# Shaping a nanobody against a bacterial YlxR family protein

The target was a bacterial YlxR family protein, and the binder was a nanobody of 117 residues. All structures here were modeled, so every effect on binding is a prediction rather than a measurement.

Target sequence: MLERTCLACGRKTAKRELLRLSRTPEGVFVIDARQKLPGRGAYVCPTRACAELLQRKKGLHHGFRQQVPPEIYQRILDFVQETTMIGDNSAD

Starting design: QVQLVESGGGLVQPGGSLRLSCAASRSISWSTRMGWYRQAPGKERESVASHRSYETPYYADSVKGRFTISRDNAKNTVYLQMNSLKPEDTAVYYCTTKDLFEEEVSWGQGTQVTVSS

The two are predicted to dock like this:
Amino acid sequence: MLERTCLACGRKTAKRELLRLSRTPEGVFVIDARQKLPGRGAYVCPTRACAELLQRKKGLHHGFRQQVPPEIYQRILDFVQETTMIGDNSAD
Amino acid sequence: QVQLVESGGGLVQPGGSLRLSCAASRSISWSTRMGWYRQAPGKERESVASHRSYETPYYADSVKGRFTISRDNAKNTVYLQMNSLKPEDTAVYYCTTKDLFEEEVSWGQGTQVTVSS
């Protein structure tokens, strides 16, 4: 069983239930939604609430033990909001 | 291609309960919408319930309060708990999945539920 802790709210759950943030070997921070990229990973619930909390508390700074560019937090928030805009009941 | 296998259907008395299961051939994650549809003889297929992680489940009005969708991540399995069954619930029930990052909906072959009056 592979569990991870959300860096925002502290929930411990299966890593497939979390959004992965990767620091690549080149030191670049990227969203790794499919969880296939190399590098050290950090995890957050894919919700607006946790994305906002992560940004407010600088959770990635803590998780990666370094300064993290502010635009990464905004990209996470934008990404999560985009994925929640898909209609619930029109897919067949 | 995701393969979906439903089980747990059968014959049950009105007021009874059944739990349908749907096993998926690959990993189910937060980005995966799981759903149940049903089709009664001579009627159009209708959505019964659907859910994606971190969202409120959808239920058709006809089943609200009686049916519950859930899932077990470790087993890649989604469930439909069906309580207080009525003859009107008699149908073939189909499991579906749609991943946010894919275009196509995957369908199971269906399992028969019969509620005898």

Residues are numbered sequentially along each chain, without an antibody numbering scheme. Changes always refer to the binder, and most fell in its variable loops, CDR1, CDR2 and CDR3. The starting design could not be placed on the target with confidence. Each new design was built from, and compared with, the best one so far, called the working design.

## 1. F101L

Phe101 in CDR3 became leucine. Without a reliable starting pose, the phenylalanine had no known partners.

This design was predicted to bind far more tightly and became the working design. Leu101 rested against the target's Ala33 and Arg34, with a backbone hydrogen bond to Arg34. The smaller, more flexible side chain probably let the loop settle where a rigid ring fitted poorly.

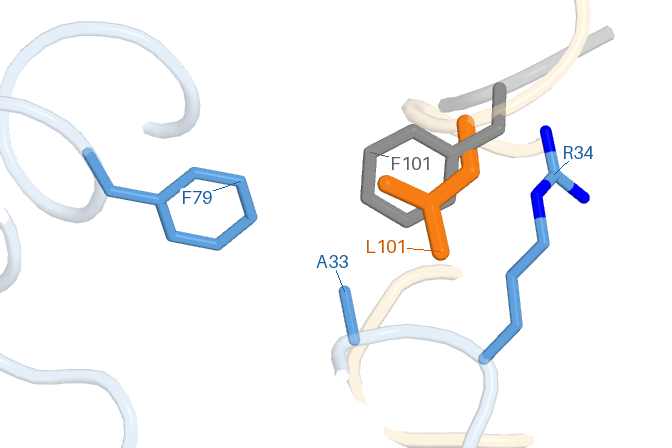
F101L near the target's Ala33, Arg34 and Phe79, with the old side chain gray, the new one orange and target residues blue. Throughout, dashed lines are the polar contacts of just the one model drawn; some don't hold up in repeat predictions, and the text doesn't count them.

## 2. R33G and R52P

Arg33 in CDR1 lay against the target's Gly87 and Asn89, while Arg52 in CDR2 grazed its Thr83 and Thr84. They became glycine and proline, respectively.

Predicted binding was far weaker, and no dependable pose remained. The pair removed positive charge near the target's acidic tail and altered backbone flexibility in both loops. Either effect could have mattered.

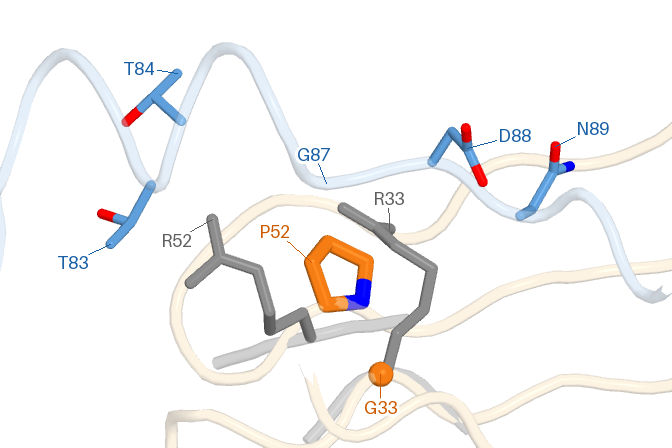
R33G and R52P laid onto the earlier pose, near the target's Thr83, Thr84, Gly87 and Asn89.

## 3. K98G

Glycine replaced Lys98, a CDR3 residue with no lasting hold on the target.

The design was predicted to bind much more weakly and could not be placed reliably. Direct contacts do not explain this. Lysine may have supported the loop's shape, which glycine would loosen.

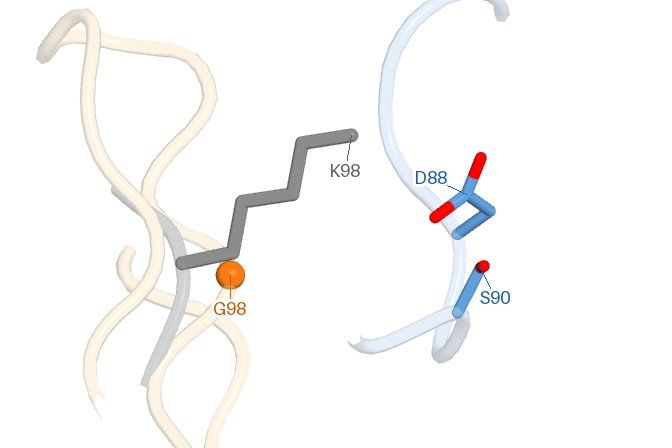
K98G laid onto the earlier pose, with the target's Asp88 and Ser90.

## 4. R33K and R52E

Arg33, beside the target's Gly87 and Asn89, became lysine. Arg52, at the edge of the target's Thr83 and Thr84, became glutamate.

Binding was predicted to be far weaker, with an uncertain pose. Lysine preserved the charge, whereas glutamate reversed it near the acidic tail. That makes R52E the likelier culprit, although it was not tested alone.

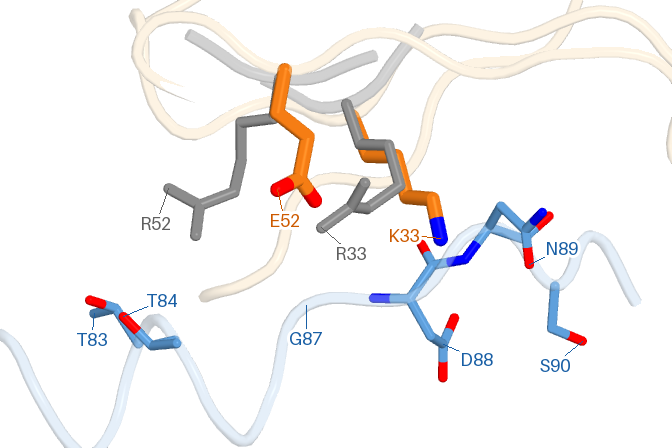
R33K and R52E laid onto the earlier pose, near the target's Thr83, Thr84 and Gly87 to Ser90.

## 5. S29Y and S50D

Ser29 in CDR1, which leaned on the target's Arg16, became tyrosine. Ser50 in CDR2, which brushed the target's Asn89, became aspartate.

The pair was predicted to bind much more weakly, and the placement became unreliable. Added bulk in CDR1 or a negative charge near the tail could have been responsible.

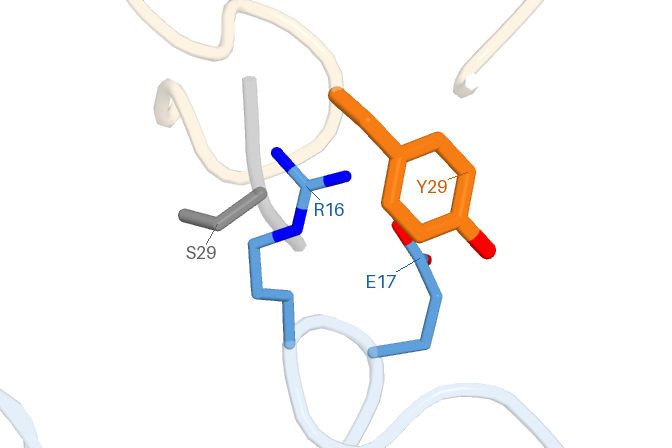
S29Y laid onto the earlier pose, beside the target's Arg16 and Glu17.

## 6. W30L

Leucine replaced Trp30 in CDR1. The tryptophan nestled among the target's Glu17, Leu18, Pro46, Phe79 and Thr83. Its backbone hydrogen-bonded to that of the target's Arg16, and it also bonded to the backbone of Leu18.

This single change was predicted to weaken binding greatly and left no trustworthy pose. Leucine is hydrophobic too, but lacks the broad ring and its hydrogen-bond donor. Tryptophan therefore appeared to serve as an anchor.

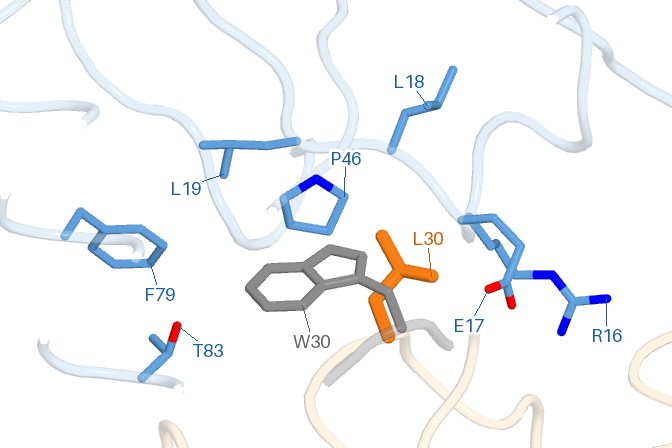
W30L laid onto the earlier pose, among the target's Arg16 to Leu19, Pro46, Phe79 and Thr83.

## 7. S27E and E55I

Ser27 in CDR1, which touched and hydrogen-bonded to the target's Arg16, became glutamate. Glu55 in CDR2, which had no regular partner, became isoleucine.

Predicted binding was tighter, and both changes entered the working design. Glu27 formed a salt bridge with Arg16, and Ile55 met the target's Thr84. Charge pairing and added nonpolar contact could each have helped.

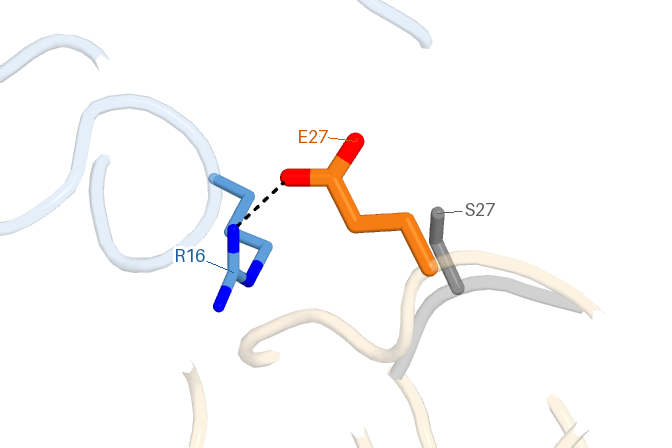
S27E beside the target's Arg16.

## 8. S53V and E102Y

Ser53 in CDR2 hydrogen-bonded to the target's Glu17, and Glu102 in CDR3 formed a salt bridge with its Arg34. They became valine and tyrosine, respectively.

The result was predicted to bind far more weakly and had no convincing placement. Valine lacks serine's hydroxyl and tyrosine lacks glutamate's charge, so either loss might account for it.

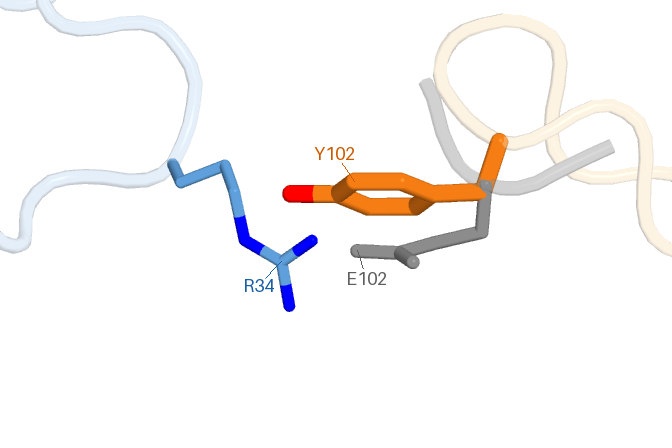
E102Y with the target's Arg34.

## 9. S53A and L100D

This time Ser53, the partner of the target's Glu17, became alanine. Leu100 in CDR3, which sat against the target's Thr83 and Ile86, became aspartate.

Much weaker binding was predicted, again without a reliable pose. The hydroxyl was missing once more, but a charge had also been introduced at a largely nonpolar contact, so the blame could not be divided.

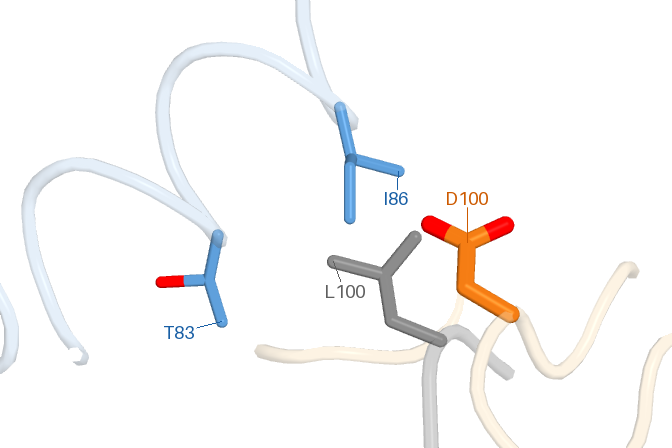
L100D laid onto the earlier pose, near the target's Thr83 and Ile86.

## 10. R33I

Isoleucine replaced Arg33, which now only skimmed the target's Ile86, Gly87, Asn89 and Asp92.

This design was predicted to bind more weakly, and its pose shifted. Ile33 contacted the target's Thr84 and Ile86. The binder's Ser50 and Arg52 gained hydrogen bonds to the target backbone, and its Ile55 reached the target's Glu82, but Trp30 lost touch with the target's Thr83. The new contacts apparently did not make up for a disturbed anchor and a lost positive charge.

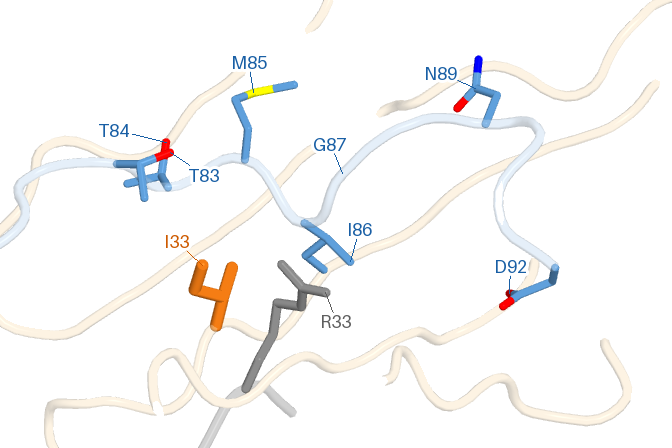
R33I near the target's Thr83 to Gly87, Asn89 and Asp92.

## 11. I28L, S31L, R33K and V105I

In CDR1, Ile28 became leucine, Ser31 leucine and Arg33 lysine, while Val105 in CDR3 became isoleucine. Ile28 had made a backbone hydrogen bond to the target's Arg16, and Arg33 had lightly touched the tail. Ser31 and Val105 had no consistent partners.

Together these were predicted to bind more tightly, and all were carried forward. Leu28 kept the backbone bond, Leu31 reached the target's Ala33, and Lys33 formed a salt bridge with its Asp92. Ile105 still had no regular partner.

Elsewhere, the binder's Trp30, Arg52 and Tyr58 gained contact with the target's Leu19, Gly87 and Ala91, respectively. Leu101 gave up Ala33 and its backbone bond to Arg34. The salt bridge and new packing plausibly helped, though no change was isolated. Lysine's acceptance here strengthened the suspicion against R52E in design 4.

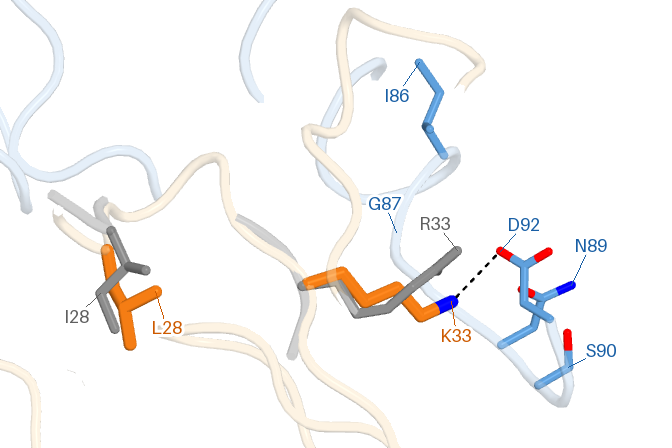
R33K and I28L, with the target's Ile86, Gly87, Asn89, Ser90 and Asp92.

## 12. S29N

Ser29, still against the target's Arg16, became asparagine.

Predicted binding was about the same, so serine stayed. Asn29 kept the contact. The binder's Ser50 gained a hydrogen bond to the target's Asn89 and Leu101 reached its Phe79, while Leu28 lost its backbone bond to Arg16. Another small polar residue seemed acceptable here.

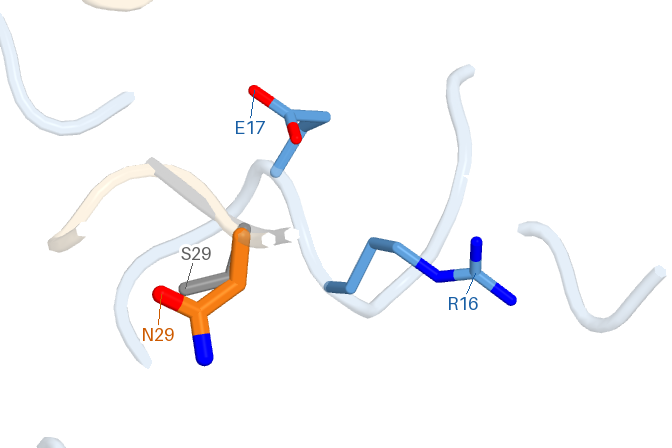
S29N beside the target's Arg16 and Glu17.

## 13. Y54R and I55L

Tyr54 in CDR2 covered the target's Pro46 and Thr47 and hydrogen-bonded to its Glu17 backbone. It became arginine, while Ile55, in faint contact with the target's Thr84 and Gly87, became leucine.

The design was predicted to bind far more weakly. Arg54 kept the hydrogen bond and touched the target's Cys45 and Pro46, but came close to its Arg11. Leu55 lay against Gly87. Repulsion between the arginines and loss of the aromatic ring are plausible causes, though I55L may have contributed.

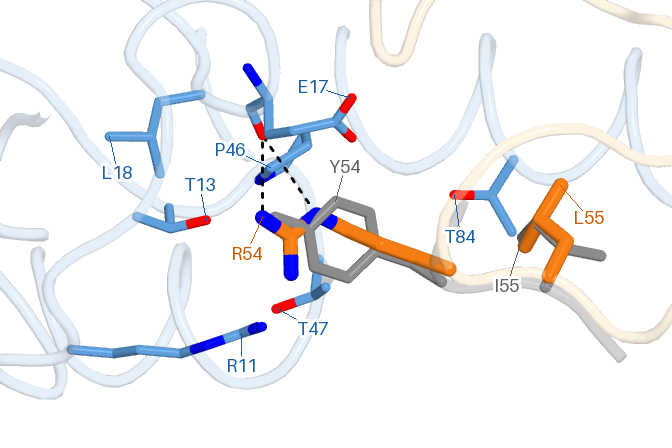
Y54R and I55L near the target's Arg11, Glu17, Pro46, Thr47 and Thr84.

## 14. S29Y and I55N

Ser29, next to the target's Arg16, again became tyrosine. Ile55, on the fringe of the target's Thr84 and Gly87, became asparagine.

Predicted binding fell sharply. Tyr29 touched the target's Arg16, Arg34 and Gln35 and hydrogen-bonded to the Arg34 backbone, while Asn55 bonded to its Asp88. However, the binder's Leu28 lost its bond to Arg16, and Arg52 left the target's Gly87. Both designs containing Tyr29 fared badly, suggesting that the ring was poorly accommodated, but each carried another change.

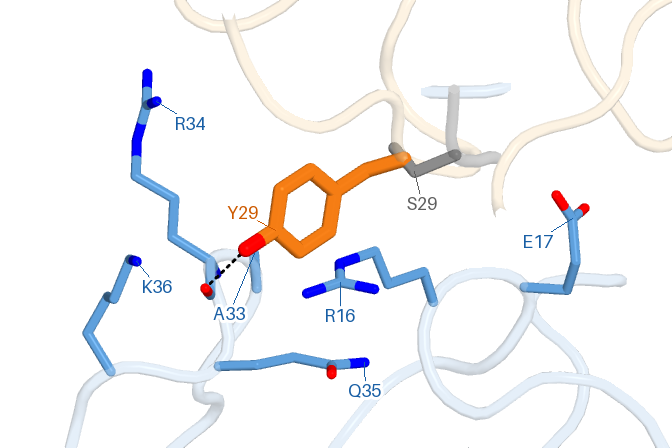
S29Y near the target's Arg16, Glu17 and Ala33 to Lys36.

## 15. R52T and L100F

Arg52 now hydrogen-bonded to the target's Thr83 backbone and touched its Gly87, while Leu100 rested on the target's Ile86 and Gly87. They became threonine and phenylalanine, respectively.

This pair was predicted to bind much more weakly and lacked a credible pose. Threonine has neither arginine's reach nor its charge, and phenylalanine may have crowded the target's helix.

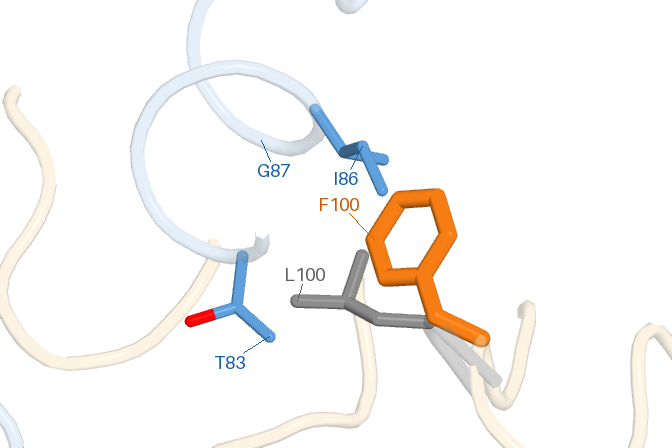
L100F near the target's Thr83, Ile86 and Gly87.

## 16. S50N and Y58D

In CDR2, Ser50 grazed the target's Ser90, and Tyr58 lay over its Ser90 and Ala91. They became asparagine and aspartate, respectively.

Predicted binding was essentially unchanged, and the pair was not kept. Neither new residue held a contact. The binder's Arg52 gained a bond to the target's Thr84 backbone and Leu101 reached its Phe79, while Leu28 lost its bond to Arg16 and Leu100 left Gly87. The contacts with Ser90 and Ala91 thus looked dispensable.

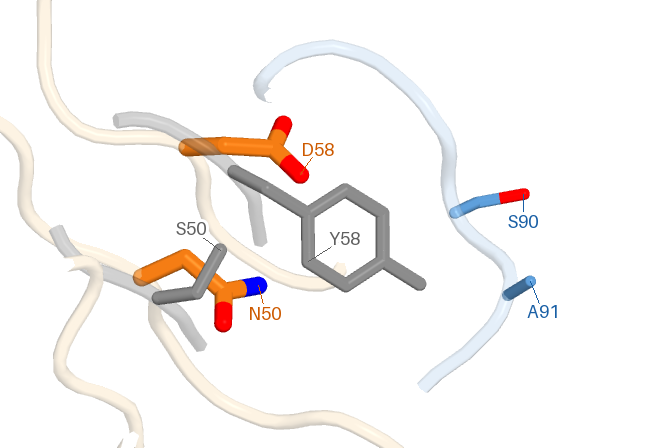
S50N and Y58D near the target's Ser90 and Ala91.

## 17. L101I

Leu101, which leaned on the target's Arg34, became its isomer isoleucine.

Weaker binding was predicted. Ile101 still touched Arg34, and the binder's Glu102 added contact there, but Arg52 lost the target's Gly87. These shifts explain little. Since leucine had also outperformed phenylalanine, the position seemed sensitive to exact shape, and isoleucine branches closer to the backbone.

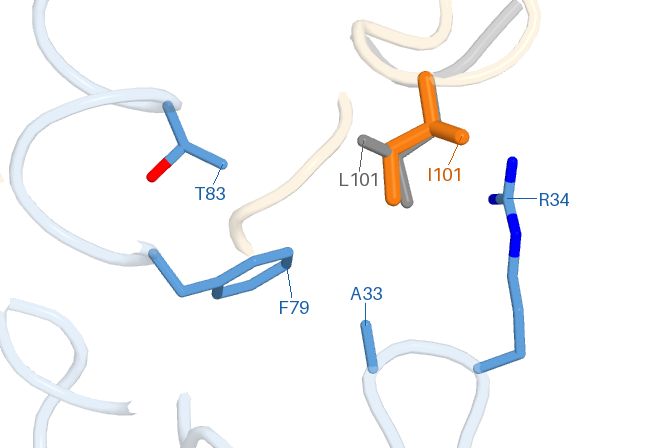
L101I near the target's Ala33, Arg34, Phe79 and Thr83.

## 18. E27H, W30S, S50M and D99Q

Glu27, paired with the target's Arg16, became histidine, and Trp30, seated among its Leu18, Leu19, Pro46 and Phe79, became serine. Ser50, just touching the target's Ser90, became methionine. Asp99 in CDR3, salt-bridged to the target's Arg34, became glutamine.

The design was predicted to bind far more weakly and could not be positioned confidently. Given design 6, losing tryptophan may have been enough, but removing the acidic partners of both arginines probably hurt too.

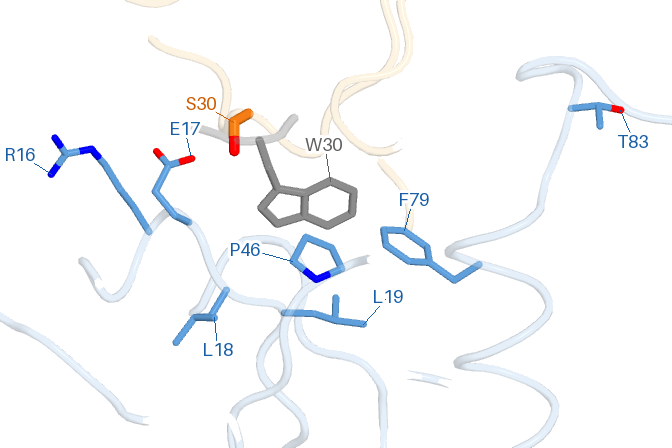
W30S among the target's Arg16 to Leu19, Pro46, Phe79 and Thr83.

## The final design and what the target wants

Design 11 was the best overall, carrying S27E, I28L, S31L, R33K, E55I, F101L and V105I. It had a confidently modeled interface and was predicted to bind far more tightly than the start.

Final design: QVQLVESGGGLVQPGGSLRLSCAASRELSWLTKMGWYRQAPGKERESVASHRSYITPYYADSVKGRFTISRDNAKNTVYLQMNSLKPEDTAVYYCTTKDLLEEEISWGQGTQVTVSS

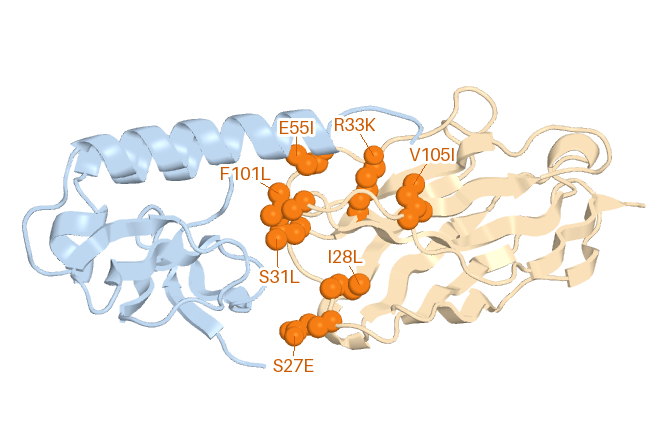
The final complex, with the target pale blue, the binder pale orange and side chains that differ from the start as orange spheres.

The predictions favor tryptophan at binder position 30, filling the surface around the target's Leu18, Leu19, Pro46 and Phe79, and leucine at 101, beside the target's Arg34. Lysine at 98 also mattered, despite lacking a regular partner. Single changes support these preferences.

The predictions also favor matched charges, though this evidence came mostly from combined changes. The binder's Glu27 met the target's Arg16, its Asp99 and Glu102 met Arg34, and its Lys33 met Asp92. Binder positions 52 and 100 suited arginine and leucine along the helix from Thr83 to Gly87. Ser53, Tyr54 and the framework's Asn73 supplied hydrogen bonds to the target's Glu17, with the tyrosine also covering Pro46.

Binder positions 50 and 58 looked more forgiving, and 29 accepted a small polar residue. The predictions argue against shrinking Trp30, putting glycine at 98, or using isoleucine at 33 or 101. More tentatively, they disfavor a bulky ring at 29, negative charge at 52 or 100, and positive charge at 54, close to the target's Arg11.